The target is a type II toxin-antitoxin system RelE/ParE family toxin from the Parcubacteria group. Its site is a largely helical face, where leucine and isoleucine side chains lie between charged residues, next to a strand and loop.

Target sequence: MDKMLKFLRKLSKKELKKMLQVIDDIERGNISHLDVKRLSGHTNIFRVRVGDIRILYIRSKTEYRLVRIERRSDTTYNL

Starting antibody Fv: VH: QVQLVQSGAEVKKPGSSVKVSCKASGGTFNSKTISWVRQAPGQGLEWMGRIILSRGTTNYAQKFQGRVTITADKSTSTAYMELSSLRSEDTAVYYCAREYLFLGLGPGALEYWGQGTLVTVSS VL: DIQMTQSPSSVSASVGDRVTITCRASQGIDFLLAWYQQTPGKAPKLLIYAIYIRGSGVPSRFSGSGSGTDFTLTISSLQPEDFATYYCQQYYSKPWTFGPGTKVDIK

The two are predicted to dock like this:
């Protein structure tokens, strides 16, 4: 079981539905409505905020994937 | 737009083999996973197996283990499904379909489907 | 293997009706549940994945709900093009399995 799947399993139905929609928007490149910022010190790593949840993902020519999902109250850490 | 184009219909005798091709066009260079699903006349859908193109890794449903071989040619973005020791009950439409990877968050649903290839097995 | 069941096996309905189709998995599948529409002679079309998320170009009258083992596809106002067979599918554990289908016919 993927760590990120375990995080999603703990969400309420309402949070889960919203988070899955955000992940889909990111995959499809539909991000103009999202709170997206590039992670400092990285050219290909981005952060999206959804309420108190933070999503980190990689976007490059060769790699487009989810890196981490966490609540903002969690300890901030580098990749 | 992503498109999956399959090889044409085939008529086969029992005991023979069939190899169906599925060429993917359009889309990005994100890793691609191709599944094969069949549908006998008037019946439901049955997943046969998949190939993860970037790694060449295959997974087969146990029912088809030993009879099915799924391969791919990355340079042409073409997947192949070969089913051996054909029986009349293998008569079906065979579909290829591409997984939606959801930013790599586990396995994916089948987003784009080929047009289907009818394989008829009769003496 | 995870067994998928659907209810009802068929339903007769009129244009404008609300149609509800249920799907049950023999064990928990998290959110890894999809719905497909198939009209005769055509390939299946992805309607819903991850329980809730509509596929590209899928009208908003289609919605999904559920959790754990029990899932529902709802068509809020049936249109002529919606008369088809609907399949649920789990993609949690290999082999991935489909429900037996629910046929939606004109009343």

All structures and binding effects here are computed, and none has been tested in the lab. H: and L: mark the binder's heavy and light chains, unprefixed residues are the target's, and numbering is sequential along each chain. Each variant is made from, and compared with, the current lead, initially the starting design.

The first variant combines L:D30T and L:F31L in CDR-L1. L:D30 forms a salt bridge with R9, while L:F31 lies against L5, L8, L16 and L20. The pair is predicted to diminish binding greatly, and no reliable bound arrangement emerges. Losing the charge pair, shrinking the hydrophobic cover, or both could be responsible.

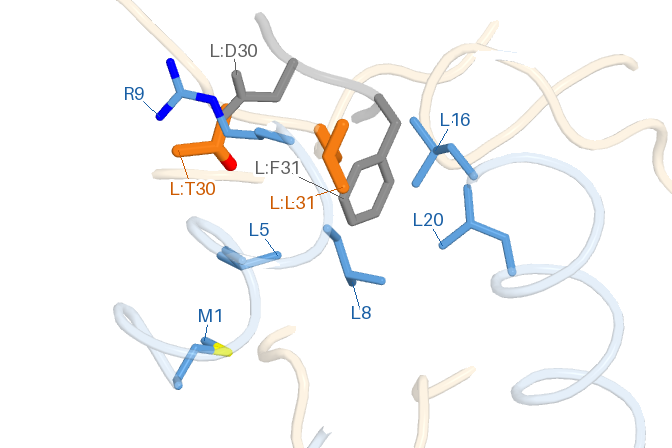
L:D30T and L:F31L, with old side chains gray, new ones orange, and target residues including L5, L8, R9 and L20 blue. Only one of the repeated predictions is pictured each time, with dashes for its possible hydrogen bonds; a bond that most other predictions lack is treated as absent in the text.

H:L103D changes a CDR-H3 leucine that contacts I23, I26, E27, Y64, R65 and L66, with backbone hydrogen bonds to E27 and L66. The variant scores below the current lead. The aspartate holds no lasting contact, and neighbouring H:F102 trades L20 and D24 for I26 and E27. A charge probably suits this greasy patch poorly, even though H:K32 gains a salt bridge with E27.

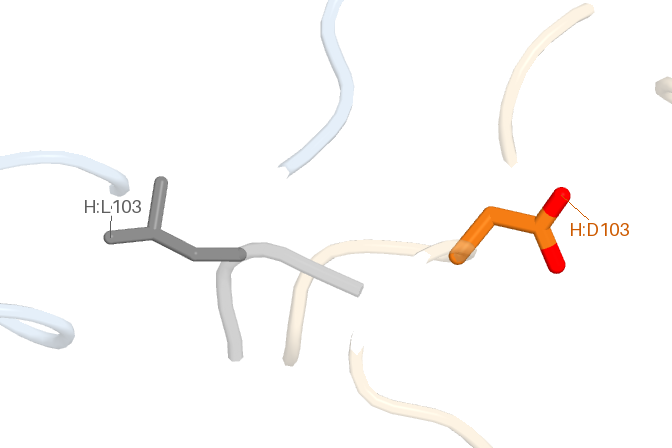
H:L103D, with the old binder laid onto the new pose and no target residue close enough to draw.

H:L103M alters the same leucine, together with H:L105Y, which replaces one touching L5, L8, I23 and L66. The modelled interaction gets weaker. Methionine moves toward M4, L5 and L8, while tyrosine finds no stable partner. The loop seems to cover less of the site, though neither change can be blamed alone.

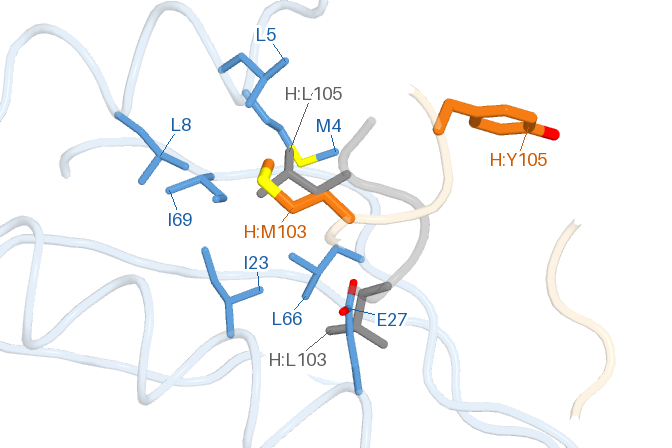
H:L103M and H:L105Y near M4, L5, L8, I23, E27 and L66.

In CDR-L3, L:Y92H replaces a tyrosine that only grazes M1. Predicted binding is essentially unchanged. Histidine makes no persistent contact, suggesting there is little to lose here.

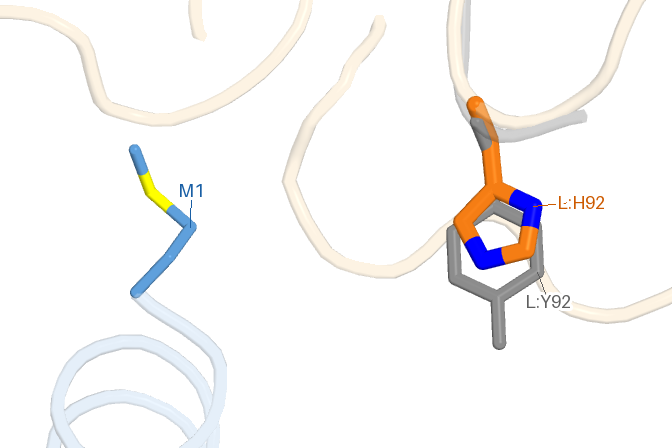
L:Y92H beside M1.

L:Y92N at that position is paired with L:Y52N, whose original CDR-L2 ring rests on L16, K17 and L20. Together they are expected to hurt badly. L:N52 keeps only K17, L:N92 brushes R9, and nearby light-chain contacts with L5, D24 and R28 drop away. Uncovering the target's leucines is a plausible cause, although the pair does not isolate it.

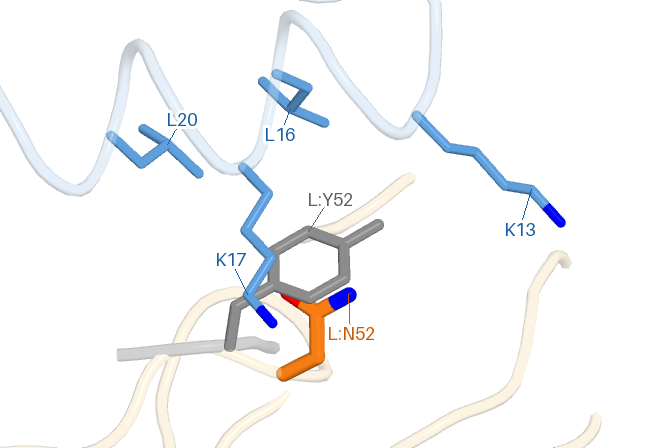
L:Y52N with K13, L16, K17 and L20.

L:I53D changes the adjacent isoleucine, which sits against L20, Q21 and D24. It scores far below the current lead, with no dependable placement on the target. The likely problem is a carboxylate next to both nonpolar L20 and acidic D24.

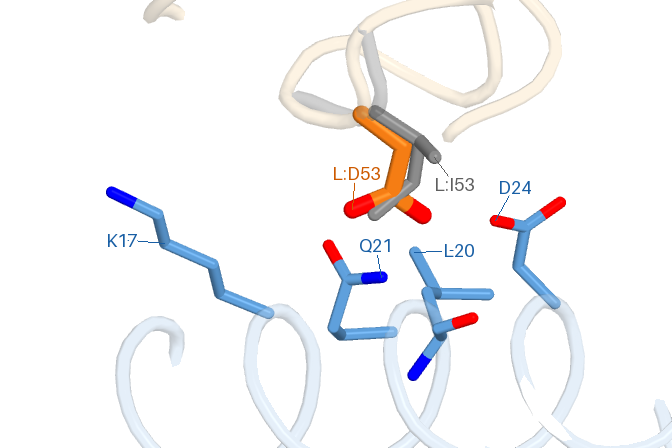
L:I53D laid onto the earlier design's pose, near K17, L20, Q21 and D24.

L:D30W puts tryptophan in place of R9's salt-bridge partner. The modelled interaction stays about as strong. The ring spreads over L5, L8 and R9, while L:F31 loses L5 and H:L103 loses R65 and its backbone bond to L66. New packing may offset these losses, and the salt bridge appears replaceable.

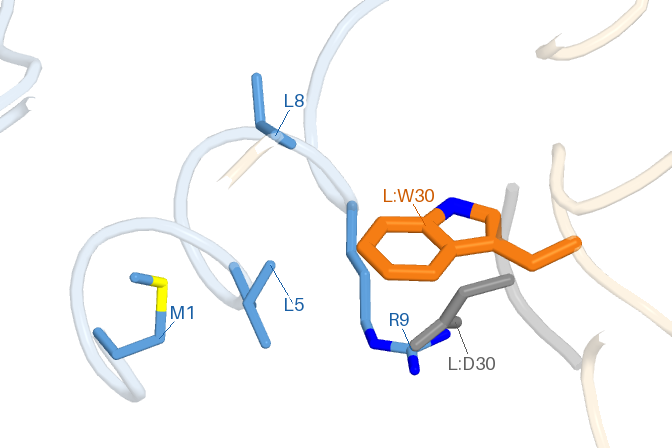
L:D30W with M1, L5, L8 and R9.

H:L105K and L:Y52D change the leucine on L5, L8, I23 and L66 and the tyrosine on L16, K17 and L20. This is predicted to diminish binding sharply, and the complex cannot be modelled with confidence. Both changes bring charge to hydrophobic surface, so either could contribute.

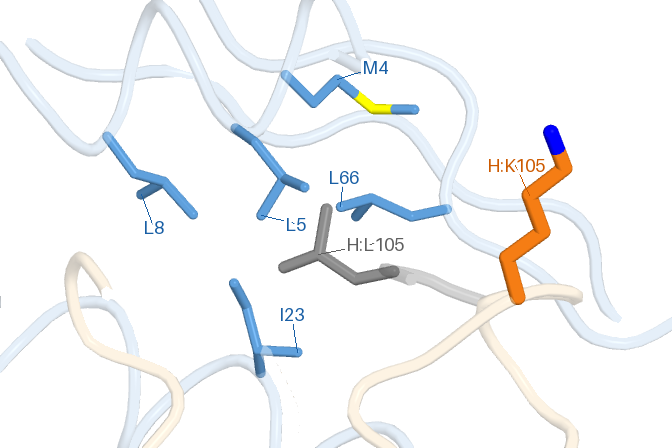
H:L105K laid onto the earlier design's pose, near L5, L8, I23 and L66.

L:Y52K replaces that same tyrosine, alongside H:Y100V in CDR-H3. H:Y100 hydrogen-bonds to D24 and leans on E27 and R28. The variant scores far below the current lead and has no trustworthy pose. Valine cannot supply that hydrogen bond, and lysine may be repelled by K17, but their effects are not separable.

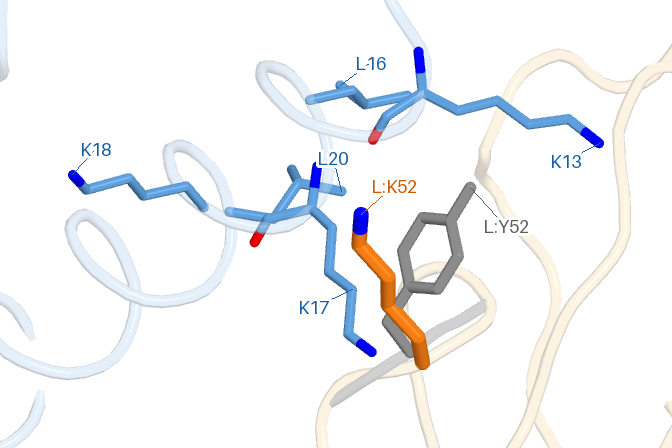
L:Y52K laid onto the earlier design's pose, near K13, L16, K17 and L20.

H:L105M comes with the framework change L:Y49F. The leucine contacts L5, L8, I23 and L66, and the tyrosine hydrogen-bonds to D24 and R28. The pair is expected neither to help nor to hurt. Methionine reaches M1 and L66, phenylalanine only skims D24 and R28, and L:A50 picks up L20. The hydroxyl's bonds seem dispensable, unless the new contacts compensate.

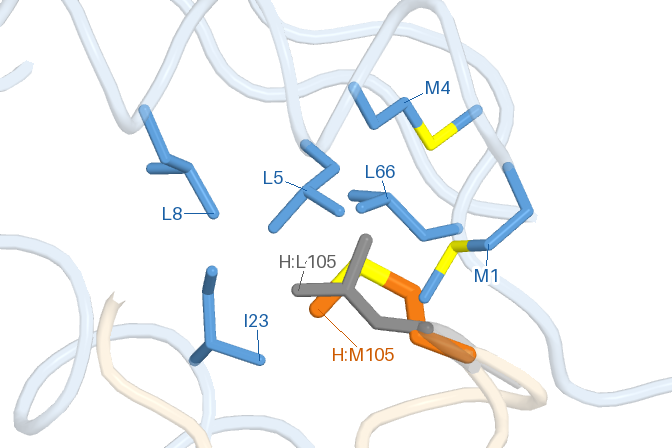
H:L105M with M1, L5, L8, I23 and L66.

L:Y52E alone replaces the ring over L16, K17 and L20. The modelled interaction gets much weaker. Glutamate retains only K17, and contacts elsewhere with L5, I23 and R28 disappear. A charge complementary to K17 is apparently no substitute for aromatic cover of the leucines, which fits the other variants at this position.

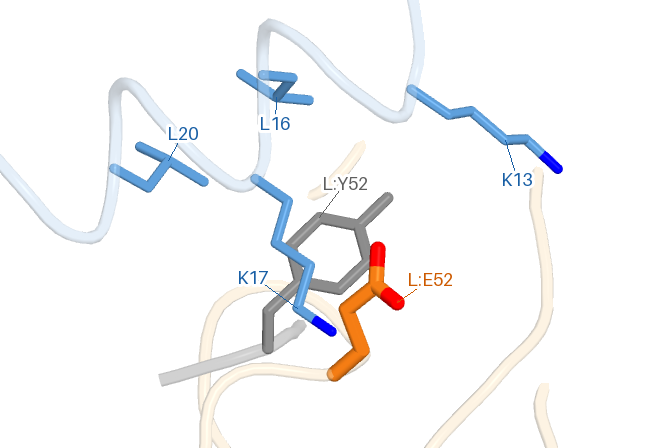
L:Y52E with K13, L16, K17 and L20.

L:I53N puts a neutral amide where isoleucine meets L20, Q21 and D24. It is expected to hurt severely. Asparagine hydrogen-bonds to the backbone of L20, while L:Y49 loses its bond to R28. Taken with L:I53D, this suggests that losing nonpolar packing is costly even without added charge.

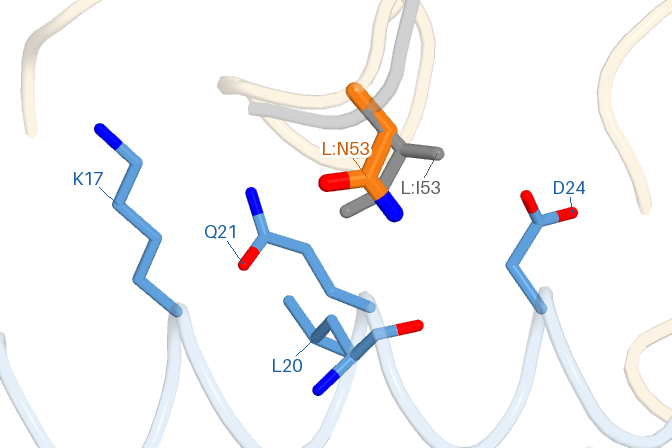
L:I53N with K17, L20, Q21 and D24.

H:L103M returns, now with L:G55A in CDR-L2. The leucine lies between the I23 helix and the L66 strand, and the glycine has no regular target contact. This variant scores below the current lead. Methionine keeps the leucine's contacts and adds Y57, alanine stays uninvolved, and H:Y100 loses its packing against R28. These contacts do not clearly explain the decline.

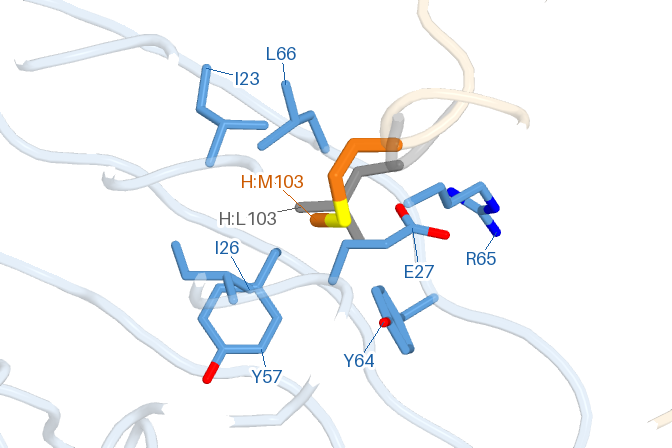
H:L103M with I23, E27, Y57, Y64 and L66.

L:W96A trims a CDR-L3 tryptophan that has no sustained contact with the target. It is predicted to boost binding, and this variant becomes the current lead. Alanine also stays off the target, but H:Y100 swaps packing against E27 for a hydrogen bond, and H:L103 stops packing against I26 and E27. The effect is probably indirect, perhaps giving CDR-H3 room to settle differently.

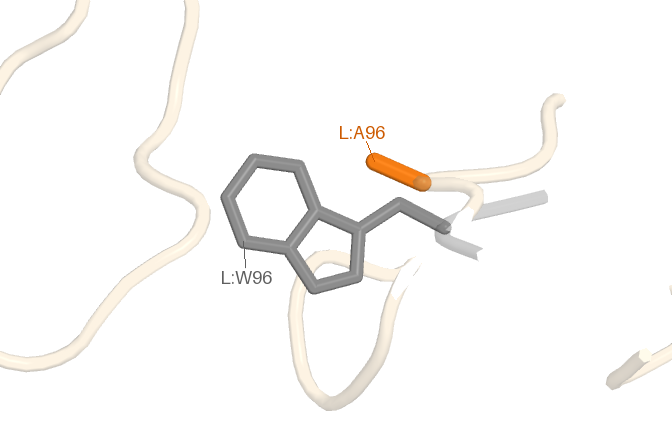
L:W96A, with no target residue close enough to draw.

With L:W96A carried forward, H:L103S changes a leucine that now contacts I23 and L66 and keeps its backbone bond to E27. The modelled interaction gets far weaker. Serine scarcely reaches E27 and L66, the binder shifts, and H:F102 loses L20 and D24. As with aspartate, a short polar side chain seems unable to anchor the loop.

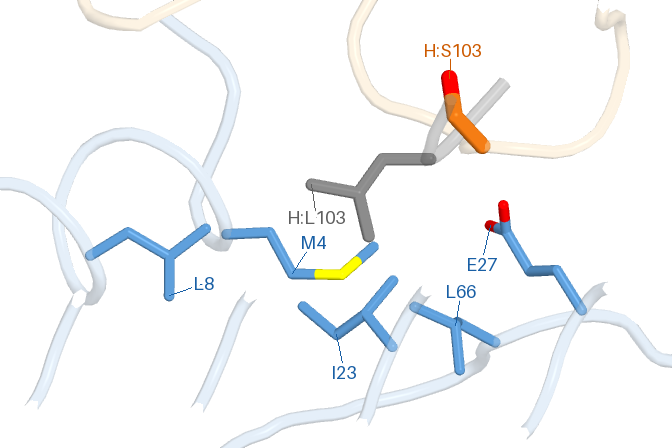
H:L103S with M4, L8, I23, E27 and L66.

L:Y92F removes the hydroxyl from a tyrosine that lightly touches R9 in the current lead. The two designs score about level. Phenylalanine makes the same glancing contact, consistent with a peripheral role.

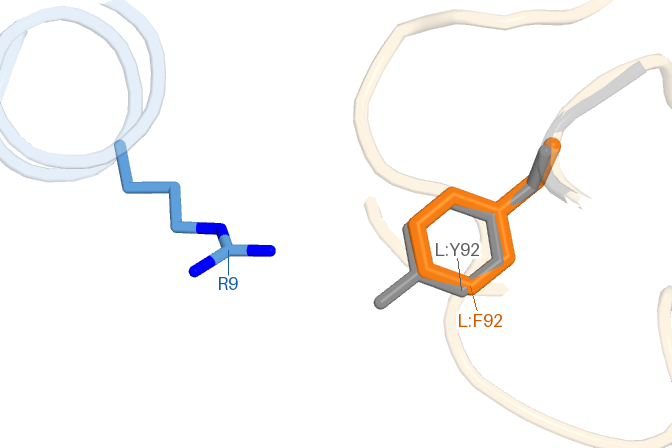
L:Y92F beside R9.

L:I53L exchanges the isoleucine, now against L20 and D24, for its isomer. No real difference in binding is predicted. Leucine covers L20, Q21 and D24, so hydrophobic character appears to matter more here than exact branching.

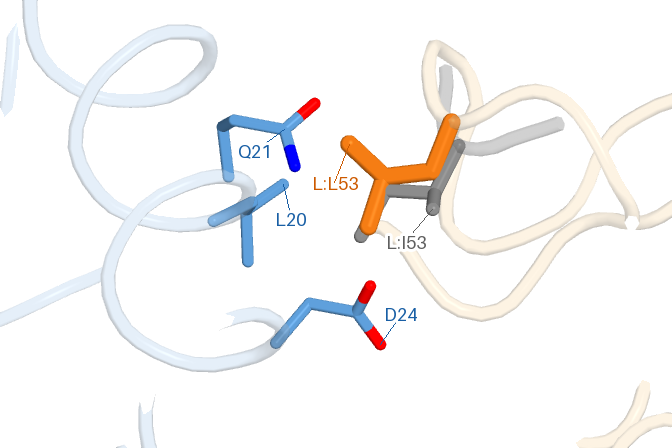
L:I53L with L20, Q21 and D24.

H:N30G in CDR-H1 is combined with H:L105R. Neither original residue consistently touches the target in the current lead. The pair is expected to help, and both changes are kept. Glycine forms a backbone-to-backbone hydrogen bond with T62, adjacent H:F29 settles against R28, G29 and T62, and arginine just brushes L5. Glycine's flexibility may let CDR-H1 approach the target loop, but neither change is tested alone.

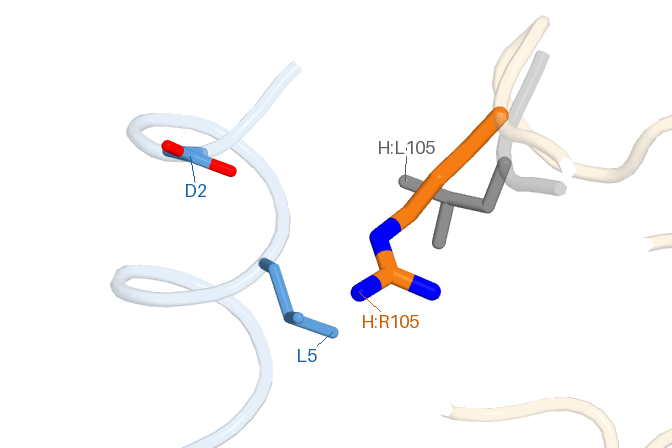
H:L105R with D2 and L5.

The best design overall carries L:W96A, H:N30G and H:L105R. It scores far above the starting design, and its interface is predicted with confidence.

Final sequence: VH: QVQLVQSGAEVKKPGSSVKVSCKASGGTFGSKTISWVRQAPGQGLEWMGRIILSRGTTNYAQKFQGRVTITADKSTSTAYMELSSLRSEDTAVYYCAREYLFLGRGPGALEYWGQGTLVTVSS VL: DIQMTQSPSSVSASVGDRVTITCRASQGIDFLLAWYQQTPGKAPKLLIYAIYIRGSGVPSRFSGSGSGTDFTLTISSLQPEDFATYYCQQYYSKPATFGPGTKVDIK

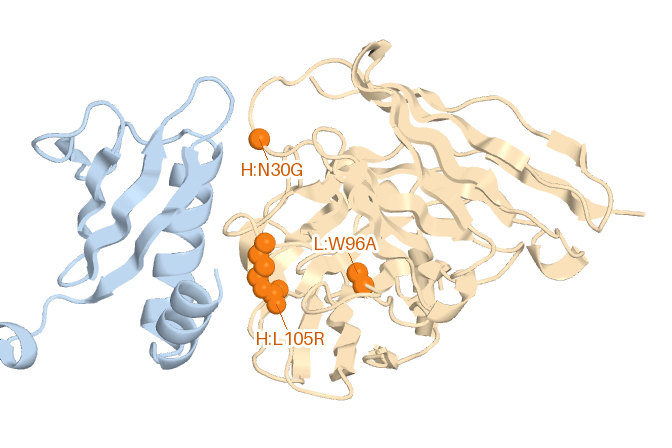
The whole final complex, with the target pale blue, the binder pale orange, and side chains that differ from the start as orange spheres.

The predictions favor a binder that covers the target's hydrophobic face around L20 and I23. The clearest preferences are an aromatic ring at L:Y52, isoleucine or leucine at L:I53, and leucine at H:L103. L:F31 and H:F102 extend that cover, while H:Y100 hydrogen-bonds to D24 and E27 and H:E111 pairs with R28, though none of these is changed on its own. There appears to be more freedom at L:D30, L:Y49 and L:Y92.

The models also favor a small side chain at L:A96, and H:G30 together with H:R105, a combination in which H:F29 reaches the loop around T62. What they disfavor is a charged or small polar residue in place of L:Y52, L:I53 or H:L103, even where it offers a new hydrogen bond or a seemingly complementary charge.